Designing a minibinder for a Verrucomicrobiota response regulatory domain

The site poses a problem of mixed chemistry. Much of it is loop and chain terminus, where exposed backbone groups lie among prolines, leucines, histidines and charges of both signs. A binder has to cover the nonpolar patches while replacing the hydrogen bonds that the polar groups otherwise make with water.

The target is a response regulatory domain-containing protein from Verrucomicrobiota, possibly a single domain of it, with this sequence: MTKPLALVFYENLLPGSQIINRLTDLNYRVLSFHDSYLIEDQAEREKPLVVIADLTSRKTDVCAAIKKLKENPATQHVPVLAFTSQKNVELQTAAREAGATLVASDTVILDQLPQLLEQALHLD

The starting design is a helical minibinder of 70 residues: MSEKERLLRELRRVEEFMQELVEPGGNPEEFSEEYAEEFPEEYAVWRLYYLQYRRIRRFIREEERRERRQ

Computed backbone of the complex, before any changes:
């Protein structure tokens, strides 16, 4: 039985590794990577059900990567669940403006992952 | 290939996964309550693909509307 795919971009082991473990328990296959420049190509190639993106990156502009994903007709339908620190309000706002389907704090994504995944799949 | 055609191909692929999970000969868009009680893991996976399927179909409908308005 082939399980649906979640793409997970993260640079911080926590909460990144915890999210992967939770996704596996929720019947997802997980493909994770640490370079936000790969998000669009992987989404187009692998056709995931959802993209989960850690906004906290020193080397790359994750919001620009989200924007590219939403501007690409081949991937714009893929929902994006983005996360970062609750205190990082500017980054959360930028992610929403880039087209992230939902933006959550580190704590909320761990506590409410199943609910957020369902919500992301129902939203535009 | 047009964007609608790409979305339709992706939709068909997801539908094939759904067809493999439902009762043999069944409608891929419908997972019966009886079958779900017997095969709960298959139902859980089918439900995720069903959500993906519905989302892709929504985007196809929006693309069709855009084509008609031009």
């Amino acid at each position: 039985m082939t399980k649906p795919l979640a793409l997970v971009f993260y640079e911080n082991l926590l909460p990144g590794s915890q999210i992967i473990n939770r996704l596996t328990d929720l019947n997802y296959r997980v493909l994770s990577f640490h370079d936000s420049y790969l998000i669009e190509d992987q989404a187009e190639r692998e056709k995931p059900l959802v993209v989960i993106a850690d906004l906290t990156s020193r080397k790359t502009d994750v919001c620009a990567a989200i924007k590219k994903l939403k501007e690409n007709p081949a991937t714009q339908h893929v929902p994006v669940l983005a996360f970062t620190s609750q205190k990082n309000v500017e980054l959360q706002t930028a992610a929403r403006e880039a087209g992230a389907t939902l933006v959550a704090s580190d704590t909320v994504i761990l506590d409410q992952l199943p609910q957020l995944l369902e919500q992301a799949l129902h939203l535009d | 290939m047009s964007e609608k055609e790409r979305l339709l191909r992706e939709l068909r692929r997801v539908e094939e996964f759904m067809q493999e999970l439902v009762e043999p000969g069944g409608n891929p868009e419908e997972f019966s309550e009886e079958y779900a009680e017997e095969f709960p893991e298959e139902y859980a996976v089918w439900r995720l693909y069903y959500l993906q399927y519905r989302r892709i179909r929504r985007f196809i409908r929006e693309e069709e509307r855009r084509e008609r308005r031009q």

All structures and binding outcomes here are computed predictions, with no measured affinity behind them. Substitutions are always in the binder, and each candidate is made from and compared with the current lead, initially the starting design. Binder helix 1 runs past the target's loop residues P73, A74, H77 and K47 toward its N-terminus. Helix 3 reaches from that N-terminus across the target's L49 to its C-terminal residues, E118 through D124.

The first candidate combines R6V and Y49G. R6, in helix 1, rests against the target's A74, while Y49, in helix 3, covers the target's T2 and P4 and hydrogen-bonds to the backbone of T2 and K3. Computed binding goes down sharply. V6 still meets A74 and adds P73, but G49 holds no lasting contact, and the binder's L21 leaves the target's M1. Losing the tyrosine is the likelier cause, since glycine supplies neither ring nor hydroxyl and also destabilizes helices, though the pairing prevents a firm assignment.

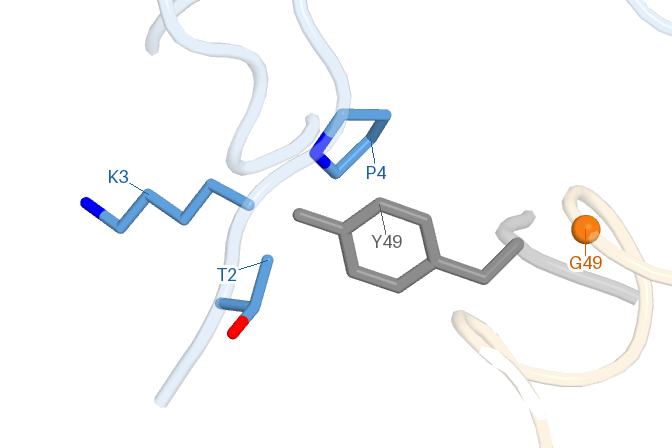
Y49G beside target T2, K3 and P4, with the old side chain in gray, the new in orange and target residues in blue. Each close-up shows one of several predicted models, with close polar atoms joined by dashes; the discussion ignores those that don't recur across predictions.

F39H changes a binder loop residue that has no stable contact with the target. Predicted binding is essentially unchanged, and the substitution is not kept. H39 also stays clear of the target, which probably explains why a more polar ring makes so little difference.

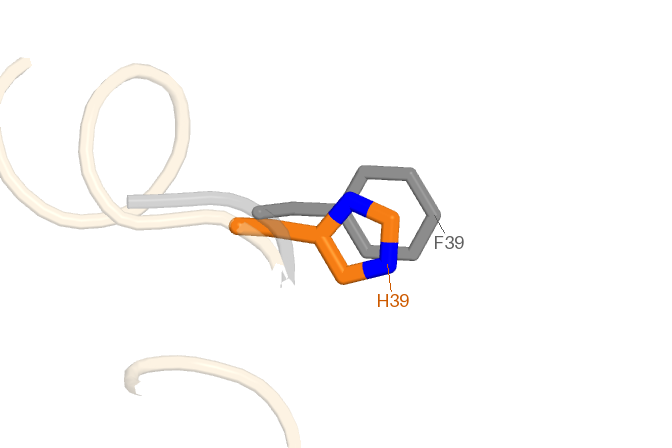
F39H, with no target residue near enough to be drawn.

E3S and R6H arrive together near the start of helix 1, where E3 lies against the target's P73 and R6 against its A74. The pair is predicted to be advantageous, and this candidate becomes the current lead. S3 hydrogen-bonds to the target's Q76, and H6 covers both P73 and A74, although the binder's E10 gives up a hydrogen bond to the target's H77. A short hydroxyl and a compact ring may fit this loop better than long charged chains do. Neither substitution is tested alone, so the credit stays with the pair.

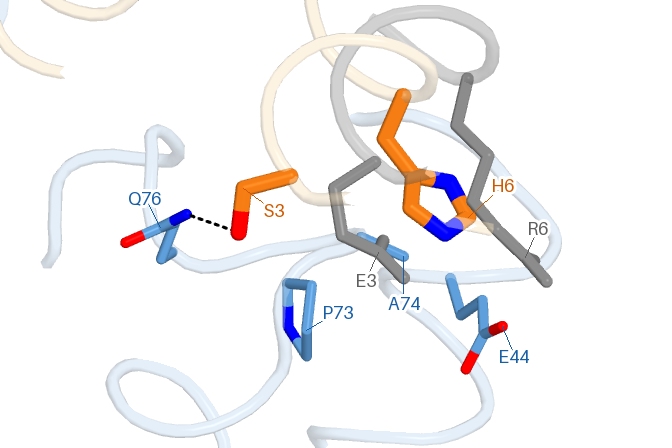
E3S and R6H near target E44, P73, A74 and Q76.

R55K exchanges one positive side chain for another in helix 3. R55 hydrogen-bonds to the target backbone at H77, A120 and L123 and lies against P79 and L121, with the target's positive K70 nearby. By the model, this candidate is far less likely to bind. K55 keeps the nonpolar contacts and bonds to the backbone of L121 and L123, but no longer reaches H77 or A120. Charge alone appears insufficient: arginine's broad guanidinium group can bridge the H77 loop and the C-terminal segment in a way that lysine's amine does not.

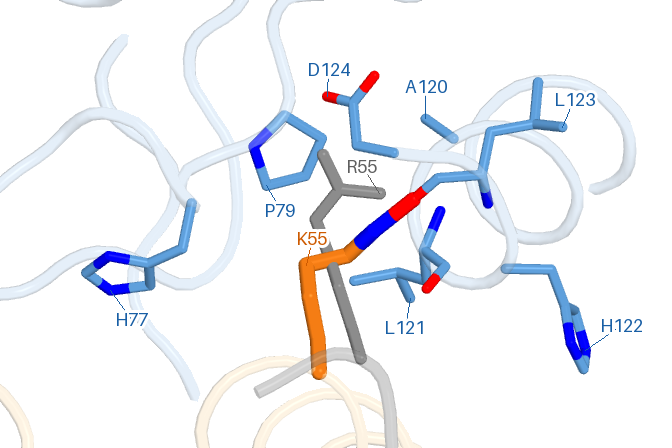
R55K among target H77, P79 and A120 through D124.

The next candidate carries E10K in helix 1 and F59E in helix 3. E10 lies alongside the target's K47, and F59 leans on its H77. Predicted binding is greatly reduced. The model cannot place this binder with confidence, so there are no new contacts to read. A lysine facing K47 could be repelled, and glutamate removes an aromatic partner from H77; either or both may be responsible.

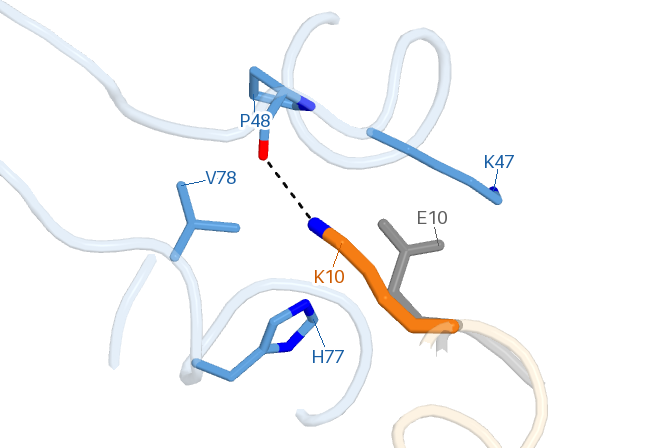
E10K near target K47, P48, H77 and V78.

R55E and I56N alter neighbors in helix 3, where R55 bonds to the backbone of the target's H77, A120 and L123, and I56 rests on H77. The combination is predicted to be severely damaging, and no reliable bound arrangement emerges. Glutamate cannot donate hydrogen bonds to backbone carbonyls, so it may well be a poor fit despite the nearby positive charge of the target's K70. Asparagine also makes position 56 polar, and the two effects cannot be separated.

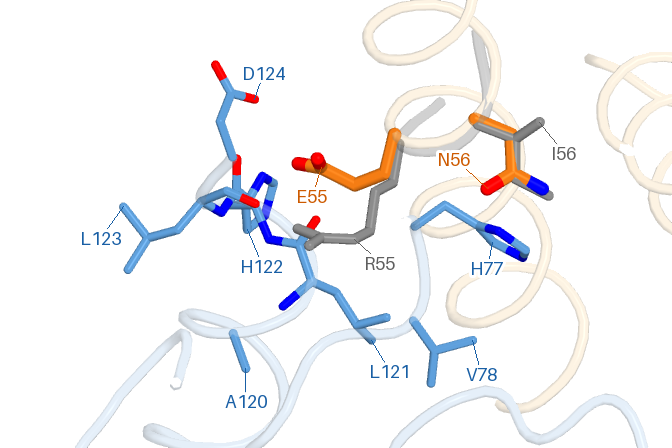
R55E and I56N laid onto the earlier design's pose, with target H77, V78 and A120 through D124.

L51R replaces a helix 3 leucine that sits against the target's L121 and H122. Computed binding goes down. R51 keeps contact with L121 and forms a salt bridge to the target's E118, but loses H122, while the binder's I56 slips off H77. An exposed salt bridge often yields little in water, and here it apparently fails to repay the loss of leucine's compact nonpolar fit.

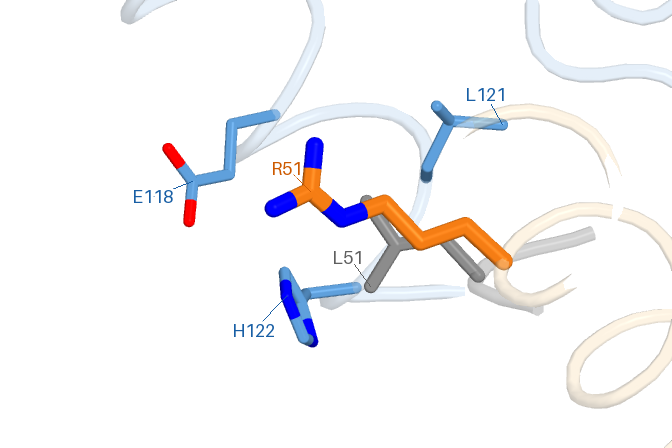
L51R facing target E118, L121 and H122.

L7F puts an aromatic ring in place of the helix 1 leucine that touches the target's H77. It is predicted to be tolerated, with no clear gain, and the current lead stays. F7 retains H77 and extends to the target's Q76. There seems to be room for a larger hydrophobic group, but little reward for covering a polar glutamine with it.

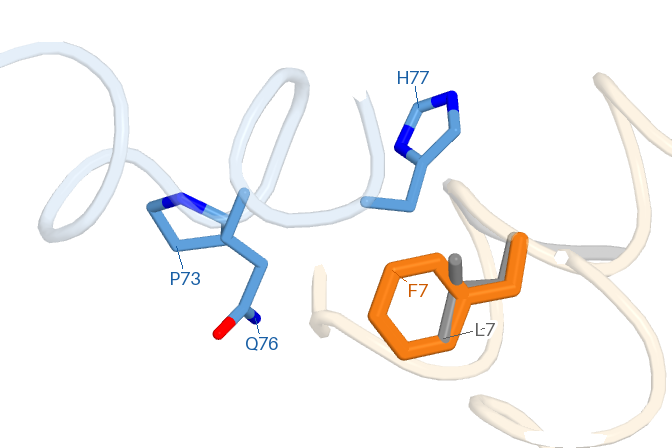
L7F next to target P73, Q76 and H77.

I56K places a charge where helix 3 has an isoleucine against the target's H77. The model finds binding much less likely and settles on no trustworthy placement. Because this substitution stands alone, position 56 itself is implicated. Lysine may be costly to shield from water beside H77, or may disturb the binder's own packing; without a dependable structure, both remain guesses.

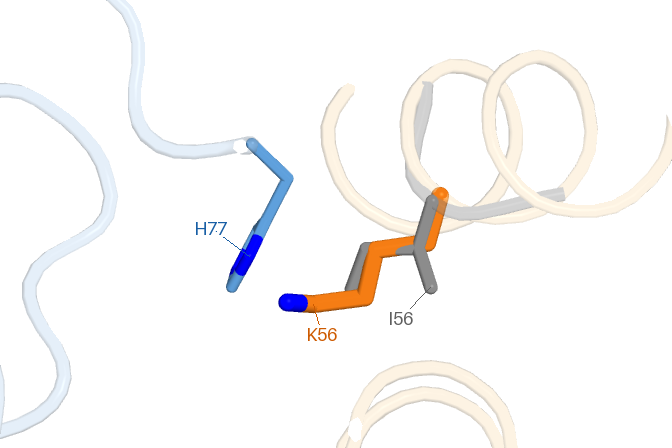
I56K beside target H77.

E10D shortens the helix 1 acid that lies along the target's K47. Predicted binding is about the same, and the substitution is not carried forward. D10 trades that contact for a hydrogen bond to the target's H77, and the binder's R13 picks up a hydrogen bond to the backbone of K47. Either acid appears to find a suitable partner here.

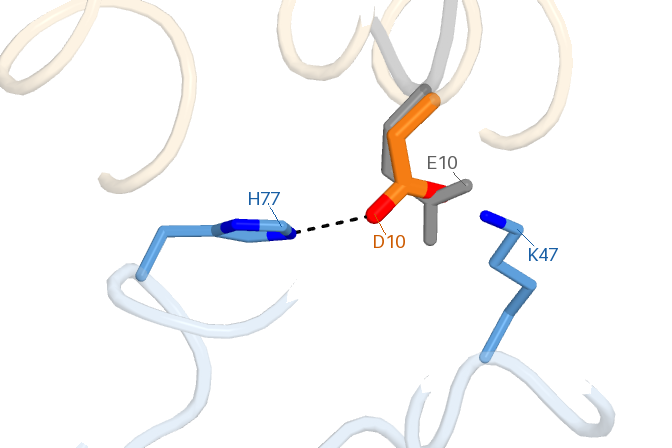
E10D with target K47 and H77.

R58E reverses a charge toward the end of helix 3. R58 lies on the target's H122, hydrogen-bonds to the backbone of L121 and H122, and forms a salt bridge with D124. The reversal is predicted to be damaging. E58 makes no persistent contact, and the binder's R55 loses its packing against L121. The target's chain ends in carbonyls and carboxylates, which plausibly welcome a positive hydrogen-bond donor and turn away an acid.

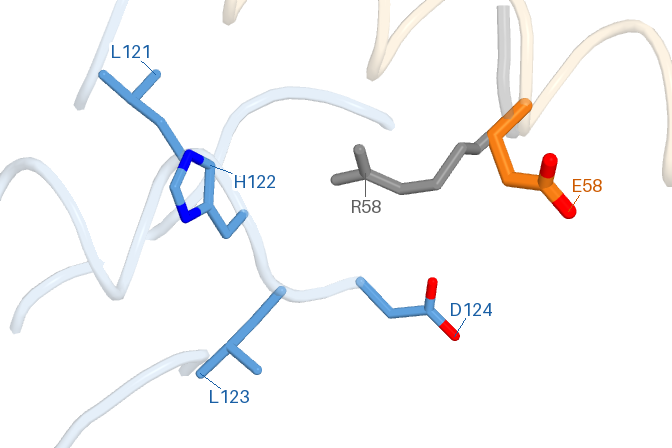
R58E near target L121, H122, L123 and D124.

R58I and F59M together replace the arginine that holds the target's L121, H122 and D124 and the phenylalanine on its H77. Computed binding falls steeply. M59 still touches H77, but I58 finds no regular partner, and the binder's Y49 loses its bond to the backbone of the target's K3. The missing arginine interactions probably contribute. The drop exceeds that of R58E, so methionine, or isoleucine itself, may add a cost that the contacts do not make clear.

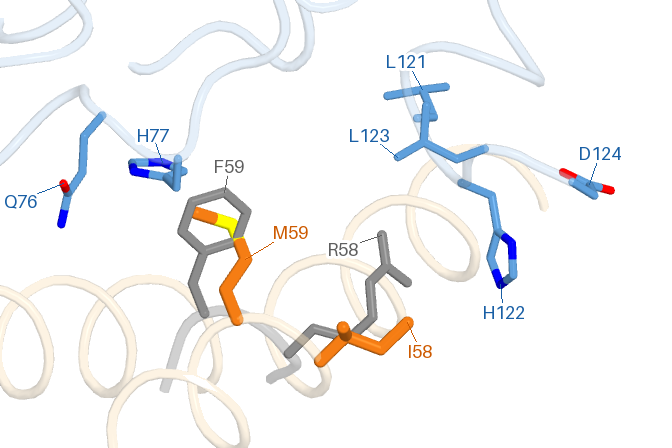
R58I and F59M with target Q76, H77 and L121 through D124.

E41L changes a helix 3 glutamate that only grazes the target's M1. By the model, binding is neither more nor less likely, and the current lead is retained. L41 makes fuller contact with M1, while the binder's V45 loses the target's N27. The gain and loss may cancel, or a terminal methionine may be too mobile to offer much.

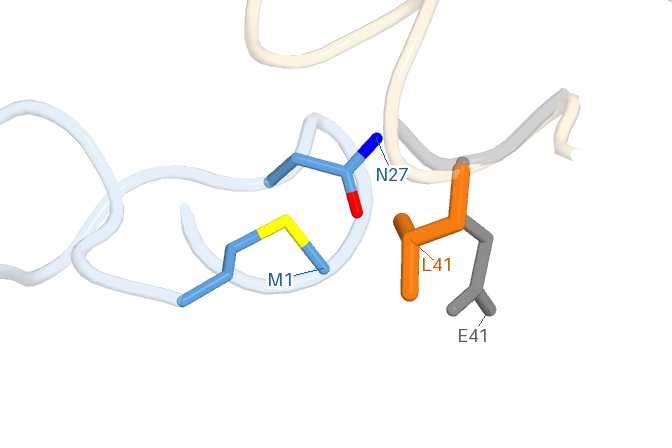
E41L near target M1 and N27.

Another candidate pairs E41V with R58Y. E41 brushes the target's M1, and R58 engages its L121, H122 and D124. Predicted binding is reduced. V41 only skims M1 and N27, and Y58 settles against the target's L123 without the arginine's hydrogen bonds or salt bridge. Position 58 is the stronger suspect, since every candidate lacking that arginine has fared worse and position 41 accepts leucine. Valine may still contribute, as the binder's V45 loses the target's K3 and N27.

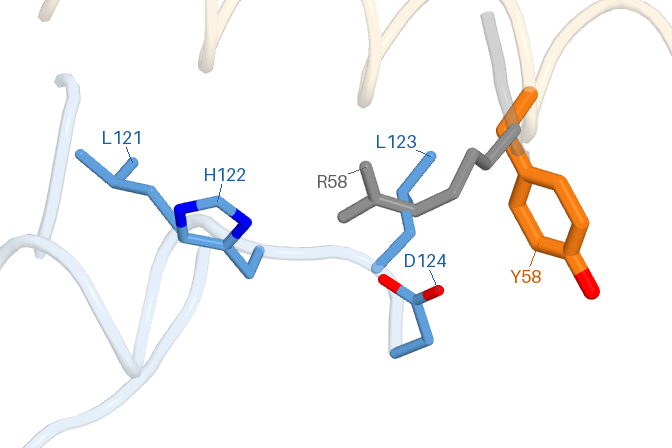
R58Y against target L121, H122, L123 and D124.

Q52Y enlarges a residue in the middle of helix 3, where glutamine touches the target's L49. Computed binding goes up, and this candidate becomes the current lead. Y52 keeps L49, adds packing against the target's H77 and L121, and hydrogen-bonds to H77. The binder's Y49 now also reaches L49, while I56 eases away from H77 and E10 from K47. Tyrosine seems well matched to this spot, with a ring to fill the space between leucines and a hydroxyl for the histidine.

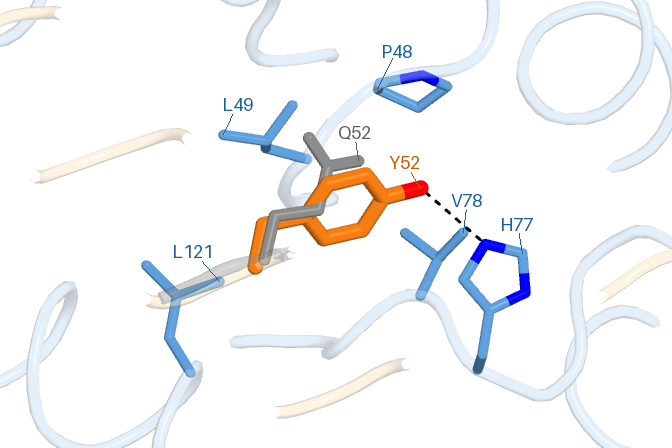
Q52Y among target P48, L49, H77, V78 and L121.

A44E and L48K add opposite charges a turn apart in helix 3. The binder's A44 is in marginal contact with the target's N27, and L48 lies on P4, N27 and Y28. The pair is predicted to be tolerated, without improvement, and is not adopted. The new glutamate hydrogen-bonds to N27, while K48 keeps P4 and Y28 and bonds to the backbone of the target's L26. Lysine's hydrocarbon stem probably stands in for leucine, and the new hydrogen bonds may only offset the cost of displacing water.

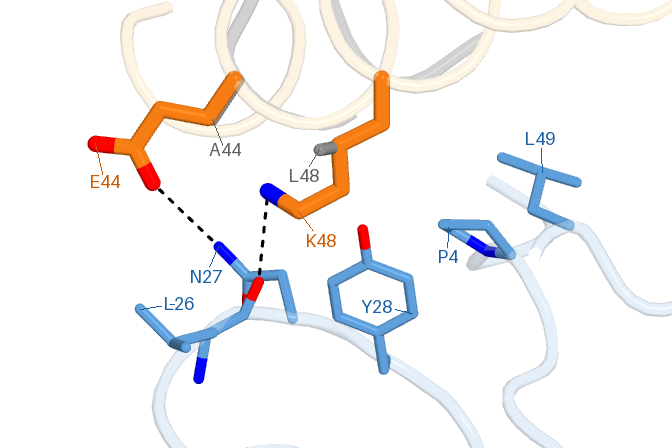
A44E and L48K near target P4, L26, N27, Y28 and L49.

I56S shrinks a helix 3 residue that now has only a glancing contact with the target's H77. Predicted binding is reduced, so the current lead stands. S56 touches H77 just as lightly, and the binder's R58 loses its packing on the target's H122. These small changes hardly explain the result. With lysine also damaging here, isoleucine may be supporting the binder's own fold or positioning neighboring side chains.

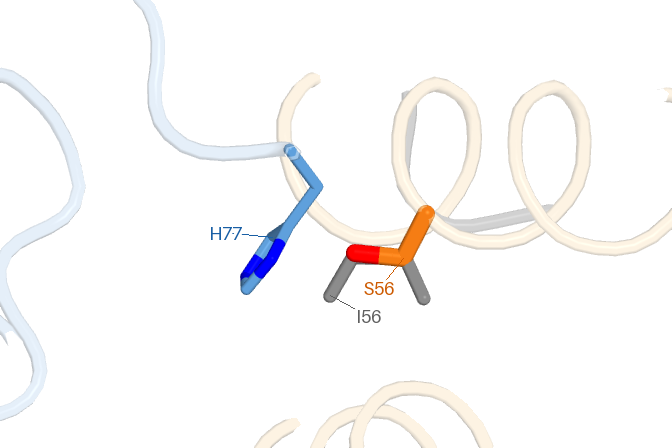
I56S beside target H77.

The best design overall carries E3S, R6H and Q52Y. Its predicted binding is improved over the starting design, and its interface is modelled with confidence: MSSKEHLLRELRRVEEFMQELVEPGGNPEEFSEEYAEEFPEEYAVWRLYYLYYRRIRRFIREEERRERRQ

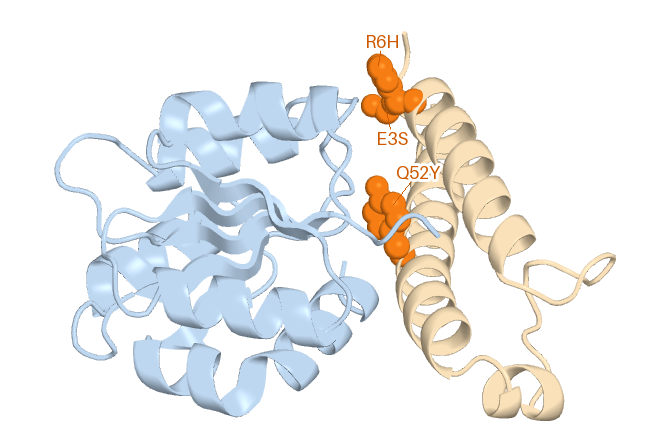
The final complex, with the target in pale blue, the binder in pale orange and side chains that differ from the start as orange spheres.

For this target, the predictions favor an interface carried mainly by binder helix 3. They favor arginine at 55 to bridge the target's backbone from H77 to A120 and L123, and arginine at 58 to meet the C-terminal backbone and D124. Beside these, they favor tyrosine at 52 among the target's L49, H77 and L121, leucine at 51 on L121 and H122, and isoleucine at 56. Tyrosine at 49 on the target's N-terminus and phenylalanine at 59 on H77 look worth keeping, though both are tested only alongside other substitutions. In helix 1, the model prefers serine at 3 and histidine at 6 as a pair, and accepts leucine or phenylalanine at 7 and either acid at 10. The changes at binder positions 39 and 41, or at 44 and 48 together, bring no predicted gain. The predictions argue against replacing the arginines at 55 and 58, even with lysine at 55, against polar or charged side chains at 56, and against trading the leucine at 51 for a salt bridge.